The site on this FeoA domain protein from Planctomycetia poses a problem of mixed chemistry: exposed hydrophobic side chains lie among charged and polar ones, so a binder must cover the former without leaving the latter buried and unpaired.

Target: MFAPEIHNTVLPIDFLRANESAKVVELLGDEGQVHRLSEMGLRVGALIRMVRPGAPFLLALDGKRLSVRLTDGLQVLVATA

Starting nanobody: QVQLQESGGGLVQPGGSLRLSCAASGRLYSSSALGWFRQAPGKGREFVASIRIGDGSTDYTDSVKGRFTISRDNAKNTMYLQMNNLKPEDTATYYCARGFYNPRDRSDYKIDHWGQGTQVTVSS

Here is the predicted structure of the unmutated complex.
């Protein structure tokens, strides 16, 4: 048996591996930067899939791909399925 | 969001003891860790100890092993650092922190929230 990730685990989005899916549960950081992410669709409740980890990382979100670079102090927490 | 509040700092003689507390409120995930960091004058902030929320496992920097003990009271959502046999080198501002470890590399983790700090001074 595969050693699975703990289901319902909350972790920083940048710890996801390629093809892992998750739901955004919290955004932390400067209000303006958090607002910008939300405008791009990366908001609490969003369903995402990590396409390519790294800096920047590439997500699948709402039928499109979104390249994201997190600045210092900006954190996106996600829950894995 | 999580809120972290440190207390218990003070002035103590070499060889003495202090107990630091970190009261945590707000969102605290079983997948995260709470930890203590310290910053001495003229130095960067350094790791002291951590405790993982979900399984209670602990880790310590080498210079405090055997002298410091981290623990947590789940009922009060409070983390403690018992500091024994204190040395002048332990003088620093101590910060409570929340972090997450990479589930695939236990040495890789990220801090996303800091407390305001509590001063510990070890002097005769």

Nothing here is measured; all structures and effects on binding are computed. Numbering runs sequentially along each chain, not by an antibody scheme. Mutations are in the binder, and each variant is built on and compared with the current lead, initially the starting nanobody.

In p.Ile53Thr/p.Gly99Val/p.Arg104Tyr, only Arg104 of CDR3 starts with steady contacts: it hydrogen-bonds to the target's Phe15 backbone and pairs with Glu20, but lies against the like-charged Arg17. Carrying these mutations, the nanobody is predicted to bind better, and it becomes the current lead. Tyr104 rests on target Arg17 and Glu20 and hydrogen-bonds to the latter, while Thr53 and Val99 make no lasting contact. Relief of charge repulsion may help, though no mutation is isolated.

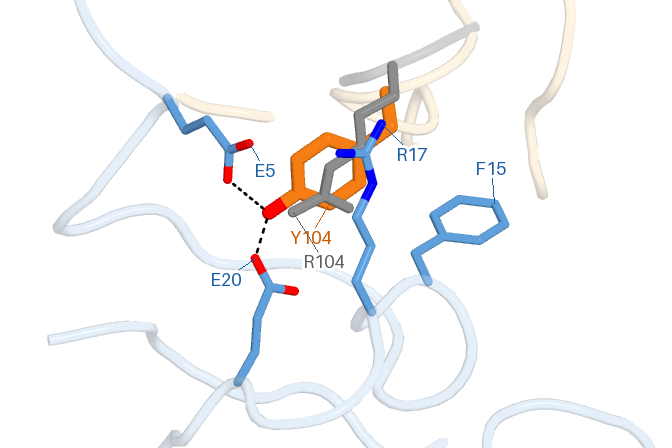
Position 104 with p.Arg104Tyr (old side chain gray, new orange) beside target Phe15, Arg17 and Glu20 (blue). Only one of the repeated predictions is pictured each time, with dashes for its possible hydrogen bonds; some don't hold up in repeat predictions, and the text doesn't count them.

Variant p.Tyr29Phe/p.Arg98Asn/p.Tyr104Ser alters Tyr104 and two partners of target Glu26. Arg98 in CDR3 forms a salt bridge with it, and Tyr29 in CDR1 hydrogen-bonds to it while covering target Val10 and Leu77. Owing to these changes, the modelled complex weakens. No reliable pose emerges; losing both links to Glu26 is a plausible cause.

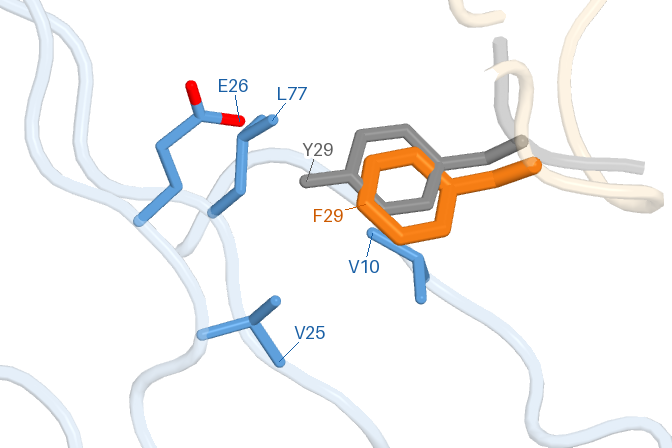
Mutation p.Tyr29Phe with target Val10, Glu26 and Leu77.

In CDR3, p.Arg98Trp/p.His113Leu replaces the same arginine and a histidine that leans on target Leu28. My guess, from the prediction, is that the pair weakens binding. Trp98 reaches target Leu28, Leu113 loses it, and the binder shifts, shedding contacts elsewhere. The new packing apparently cannot repay these losses and the missing salt bridge.

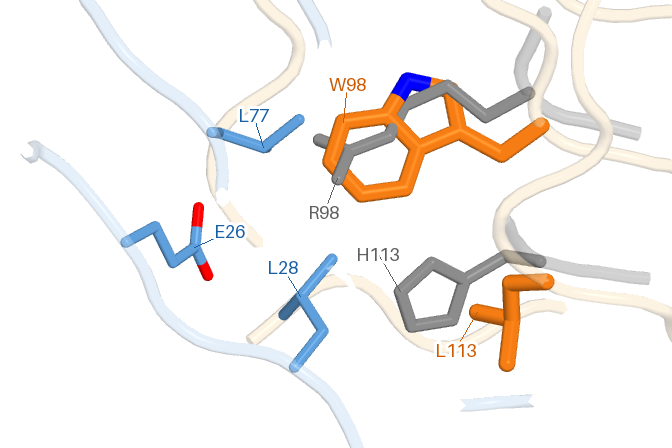
Mutations p.Arg98Trp/p.His113Leu with target Glu26 and Leu28.

Mutation p.Tyr29Lys exchanges the ring that meets target Val10, Glu26 and Leu77 for a flexible cation. Carrying it, the binder is predicted to bind far worse and cannot be placed with confidence. Lysine could in principle pair with Glu26, so charge seems a poor substitute for the ring.

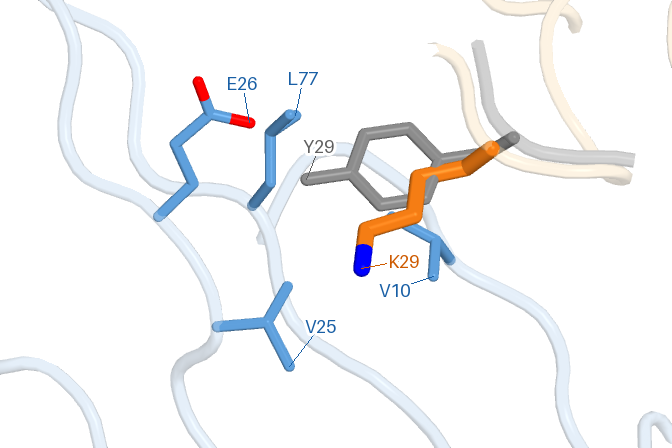
Mutation p.Tyr29Lys with target Val10, Glu26 and Leu77.

Variant p.Tyr29His/p.Arg98Lys/p.Phe100Tyr changes both partners of target Glu26, plus the CDR3 phenylalanine lying across target Val10, Pro12 and Leu77. Owing to these swaps, the complex is expected to weaken. His29 keeps the hydrogen bond but loses Leu77, Lys98 forms no salt bridge, and Tyr100 leaves Val10. Several small losses probably add up.

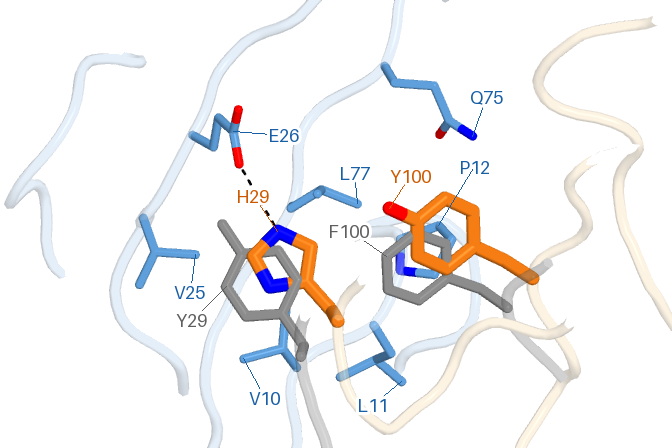
Mutations p.Tyr29His/p.Phe100Tyr with target Val10, Pro12, Glu26 and Leu77.

With p.Tyr101Phe/p.Tyr104His, one tyrosine being replaced only grazes target Phe15, while the other engages Arg17 and Glu20. My reading of the model is that binding is essentially unchanged, and the current lead stays. Phe101 remains peripheral, and His104 lies against Arg17 and hydrogen-bonds to it, perhaps offsetting the loss of Glu20.

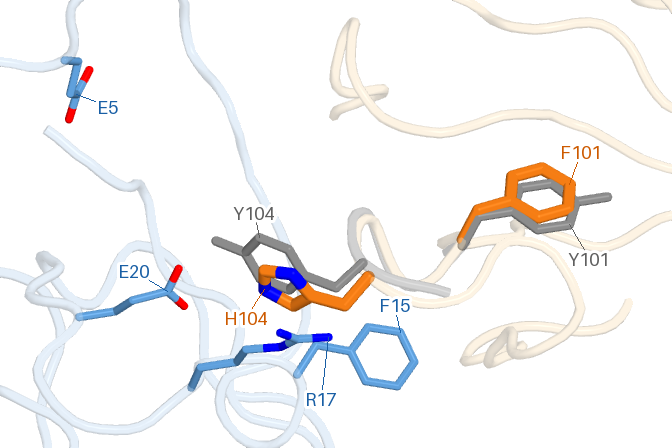
Mutations p.Tyr101Phe/p.Tyr104His with target Phe15, Arg17 and Glu20.

Variant p.Tyr29Arg/p.Pro103Ile/p.Asp112Ser replaces the tyrosine on target Val10, a CDR3 proline on target Leu11 and Phe15, and an aspartate on target Leu28 and Gln75. Carrying all three, the binder has far worse predicted binding and no dependable pose. This echoes lysine at position 29, although the other mutations may contribute.

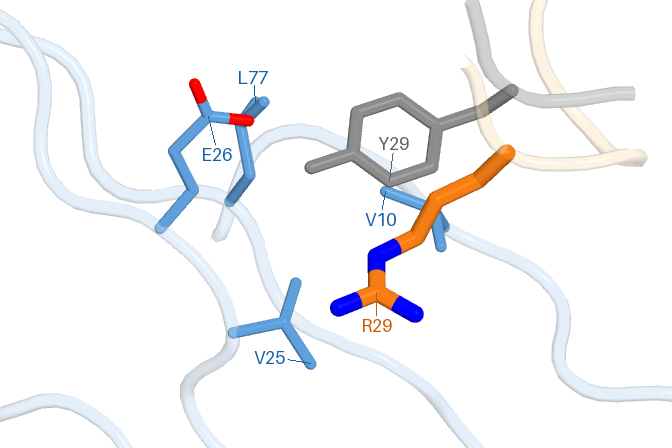
Mutation p.Tyr29Arg with target Val10, Glu26 and Leu77.

Mutation p.Ile111Ala trims a CDR3 residue with no stable target contact. Owing to it, the computed complex strengthens, making this the current lead. Ala111 also stays off the target, but neighbouring Asp112 now hydrogen-bonds to target Gln75 instead of just resting against it. The smaller side chain may let the loop settle differently.

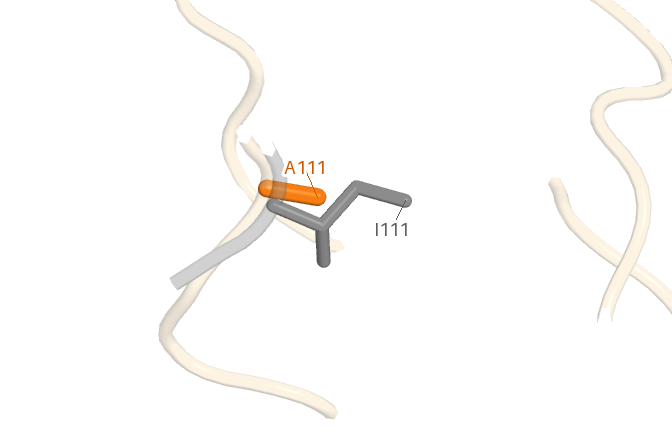
Mutation p.Ile111Ala, with no target residue near enough to draw.

Variant p.Gly54Asp/p.Tyr104Arg changes a CDR2 glycine that brushes target Glu5 and the tyrosine on target Arg17 and Glu20. My guess, going by the computation, is that binding stays about level, so neither mutation is kept. Asp54 finds no steady partner, and Arg104 regains the target's Phe15 backbone beside Arg17. This cautions against crediting Tyr104 alone for the first variant's gain.

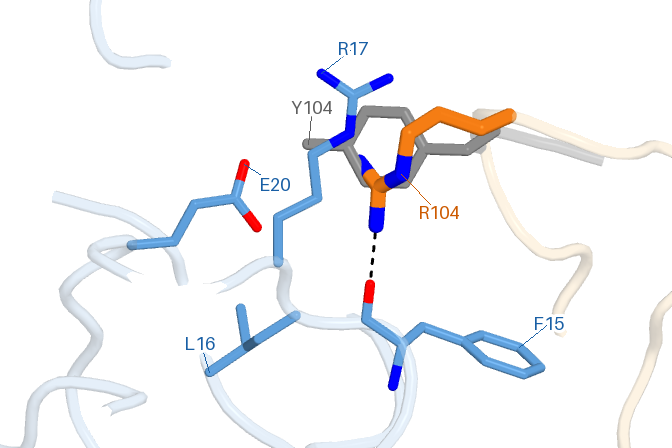
Mutation p.Tyr104Arg with target Phe15, Arg17 and Glu20.

In p.Asn102Asp/p.Asp112Val, the outgoing asparagine touches target Phe15, and the outgoing aspartate touches target Leu28 and bonds to Gln75. Carrying this pair, the binder is expected to bind worse. Asp102 keeps Phe15 and adds a salt bridge to target Arg17, but Val112 retains only Leu28, and binder Asp108 leaves Phe15. These losses seem to outweigh the new charge pair.

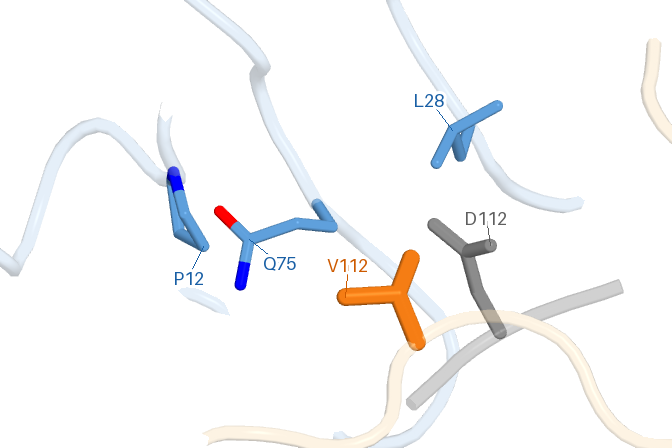
Mutation p.Asp112Val with target Leu28 and Gln75.

Variant p.Arg27Tyr/p.Lys110Trp replaces a CDR1 arginine on target Ile6 and a CDR3 lysine that lies over target Pro12 and Phe15 and pairs with Asp14. Owing to these mutations, the predicted complex strengthens, and this becomes the current lead. Tyr27 has no steady contact, whereas Trp110 spreads over target Pro12, Gly73 and Gln75. Its broad ring plausibly compensates for the salt bridge and for contacts lost by binder Asp112 and His113, though it is not tested alone.

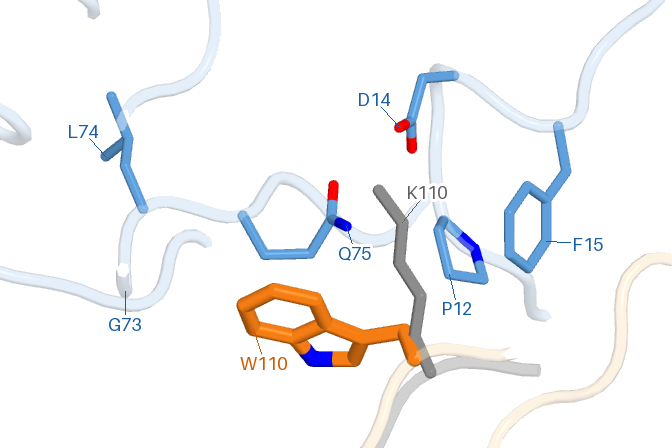
Mutation p.Lys110Trp with target Pro12, Asp14, Gly73 and Gln75.

Variant p.Tyr27Arg/p.Tyr104Arg/p.Trp110Lys undoes that pair and removes the tyrosine from target Arg17 and Glu20. My guess from the model is that binding weakens. Lys110 recovers target Asp14 and Arg27 recovers Ile6, but the tryptophan's packing is gone. Since Arg104 appears tolerated earlier, positions 27 and 110 are the likelier causes.

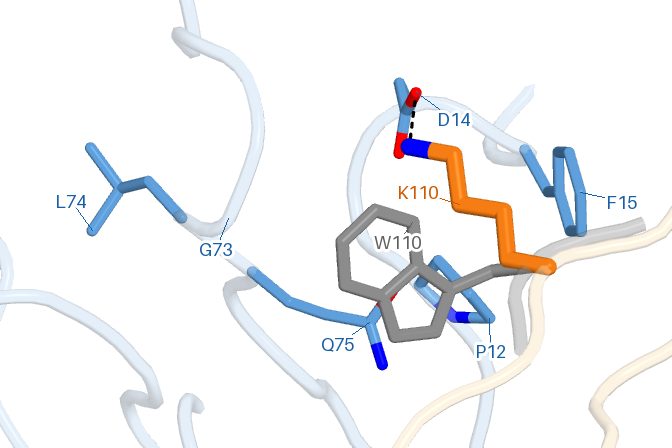
Mutation p.Trp110Lys with target Pro12, Asp14 and Phe15.

With p.Tyr104Ile/p.Trp110Tyr, the rings facing target Glu20 and Gly73 both change. Carrying these, the binder is computed to bind far worse. The pose moves, Ile104 holds only target Arg17, and Tyr110 meets target Pro12, Phe15 and Gln75 but misses Gly73. Losing a hydrogen bond and ring area together may explain the drop.

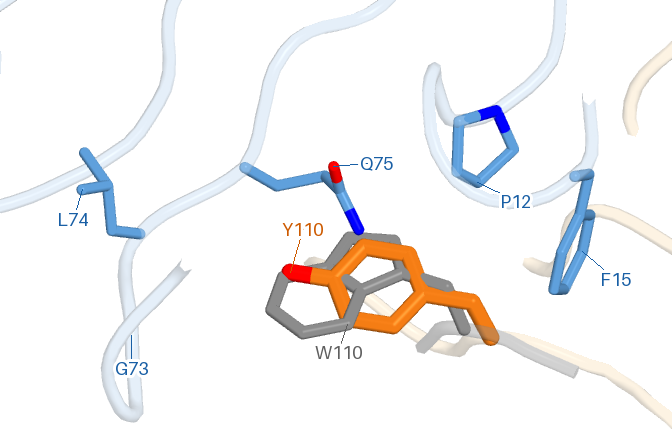
Mutation p.Trp110Tyr with target Pro12, Phe15, Gly73 and Gln75.

In CDR1, p.Tyr27Asn/p.Leu28Lys changes two binder residues that make no consistent target contact. Owing to the pair, the modelled complex weakens sharply, with no trustworthy pose. Direct contacts do not explain this; the residues might support the loop bearing Tyr29.

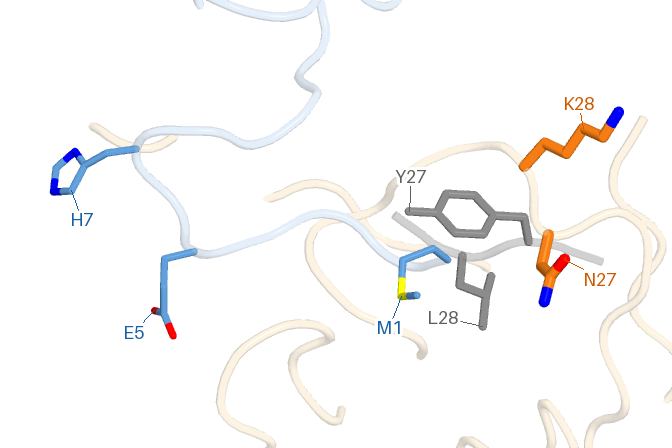
Mutations p.Tyr27Asn/p.Leu28Lys with target Met1, Glu5 and His7.

Variant p.Tyr29Val/p.Tyr104Asp/p.Asp112Ile replaces the tyrosines bonded to target Glu26 and Glu20, and an aspartate now just skimming target Leu28. My guess, following the prediction, is that binding weakens greatly. The pose is uncertain, but losing the ring at 29 and placing an acid near Glu20 could both hurt.

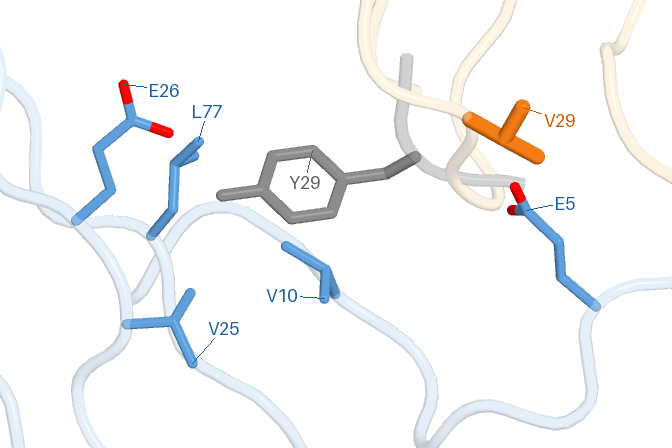
Mutation p.Tyr29Val, laid onto the earlier design's pose, with target Val10 and Glu26.

In p.Ser31Leu/p.Phe100Trp, the original CDR1 serine touches target Thr9 and hydrogen-bonds to the Val10 backbone, while the phenylalanine covers target Val10, Pro12 and Leu77. Carrying both mutations, the binder is predicted to bind far worse. Trp100 adds target Leu11, but Leu31 loses the backbone bond, and binder Tyr104 and Asp108 lose some packing. The extra bulk may disturb a close fit.

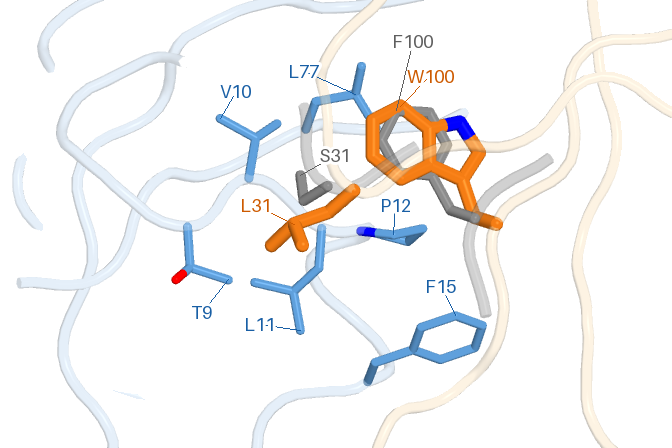
Mutations p.Ser31Leu/p.Phe100Trp with target Thr9, Val10, Leu11 and Pro12.

The best design overall carries p.Arg27Tyr/p.Ile53Thr/p.Gly99Val/p.Arg104Tyr/p.Lys110Trp/p.Ile111Ala. It is predicted to bind far better than the start, with a confidently modelled interface.

Final sequence: QVQLQESGGGLVQPGGSLRLSCAASGYLYSSSALGWFRQAPGKGREFVASIRTGDGSTDYTDSVKGRFTISRDNAKNTMYLQMNNLKPEDTATYYCARVFYNPYDRSDYWADHWGQGTQVTVSS

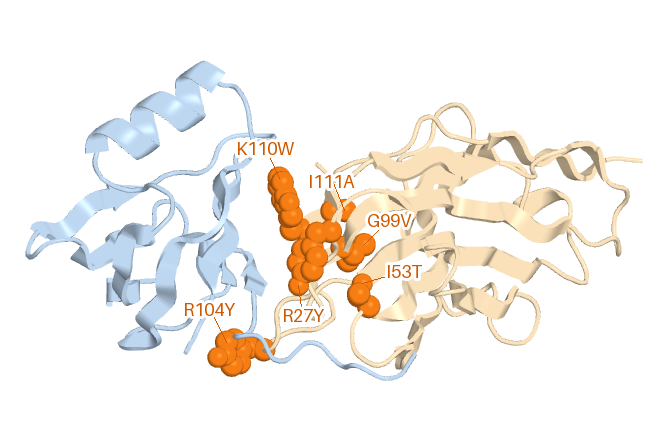
The whole final complex, target pale blue and binder pale orange, with side chains that differ from the start as orange spheres.

The predictions favor aromatic cover edged with hydrogen bonds. Binder Tyr29 covers target Val10 and bonds to Glu26, Phe100 spans target Val10, Pro12 and Leu77, and Trp110 extends to target Gly73 and Gln75. The binder's small Ser31 bonds to the target backbone, while its Asn102, Pro103 and Asp108 gather around target Phe15. Position 104 appears to accept tyrosine, histidine or arginine, each able to reach the target and hydrogen-bond. Alanine is preferred over isoleucine at 111.

The clearest thing to avoid is replacing Tyr29, since every variant that does so has weaker predicted binding. With less certainty, because the mutations come in groups, the predictions also disfavor replacing Arg98, enlarging positions 31 and 100 together, shrinking Trp110, or making binder positions 27 and 28 both polar.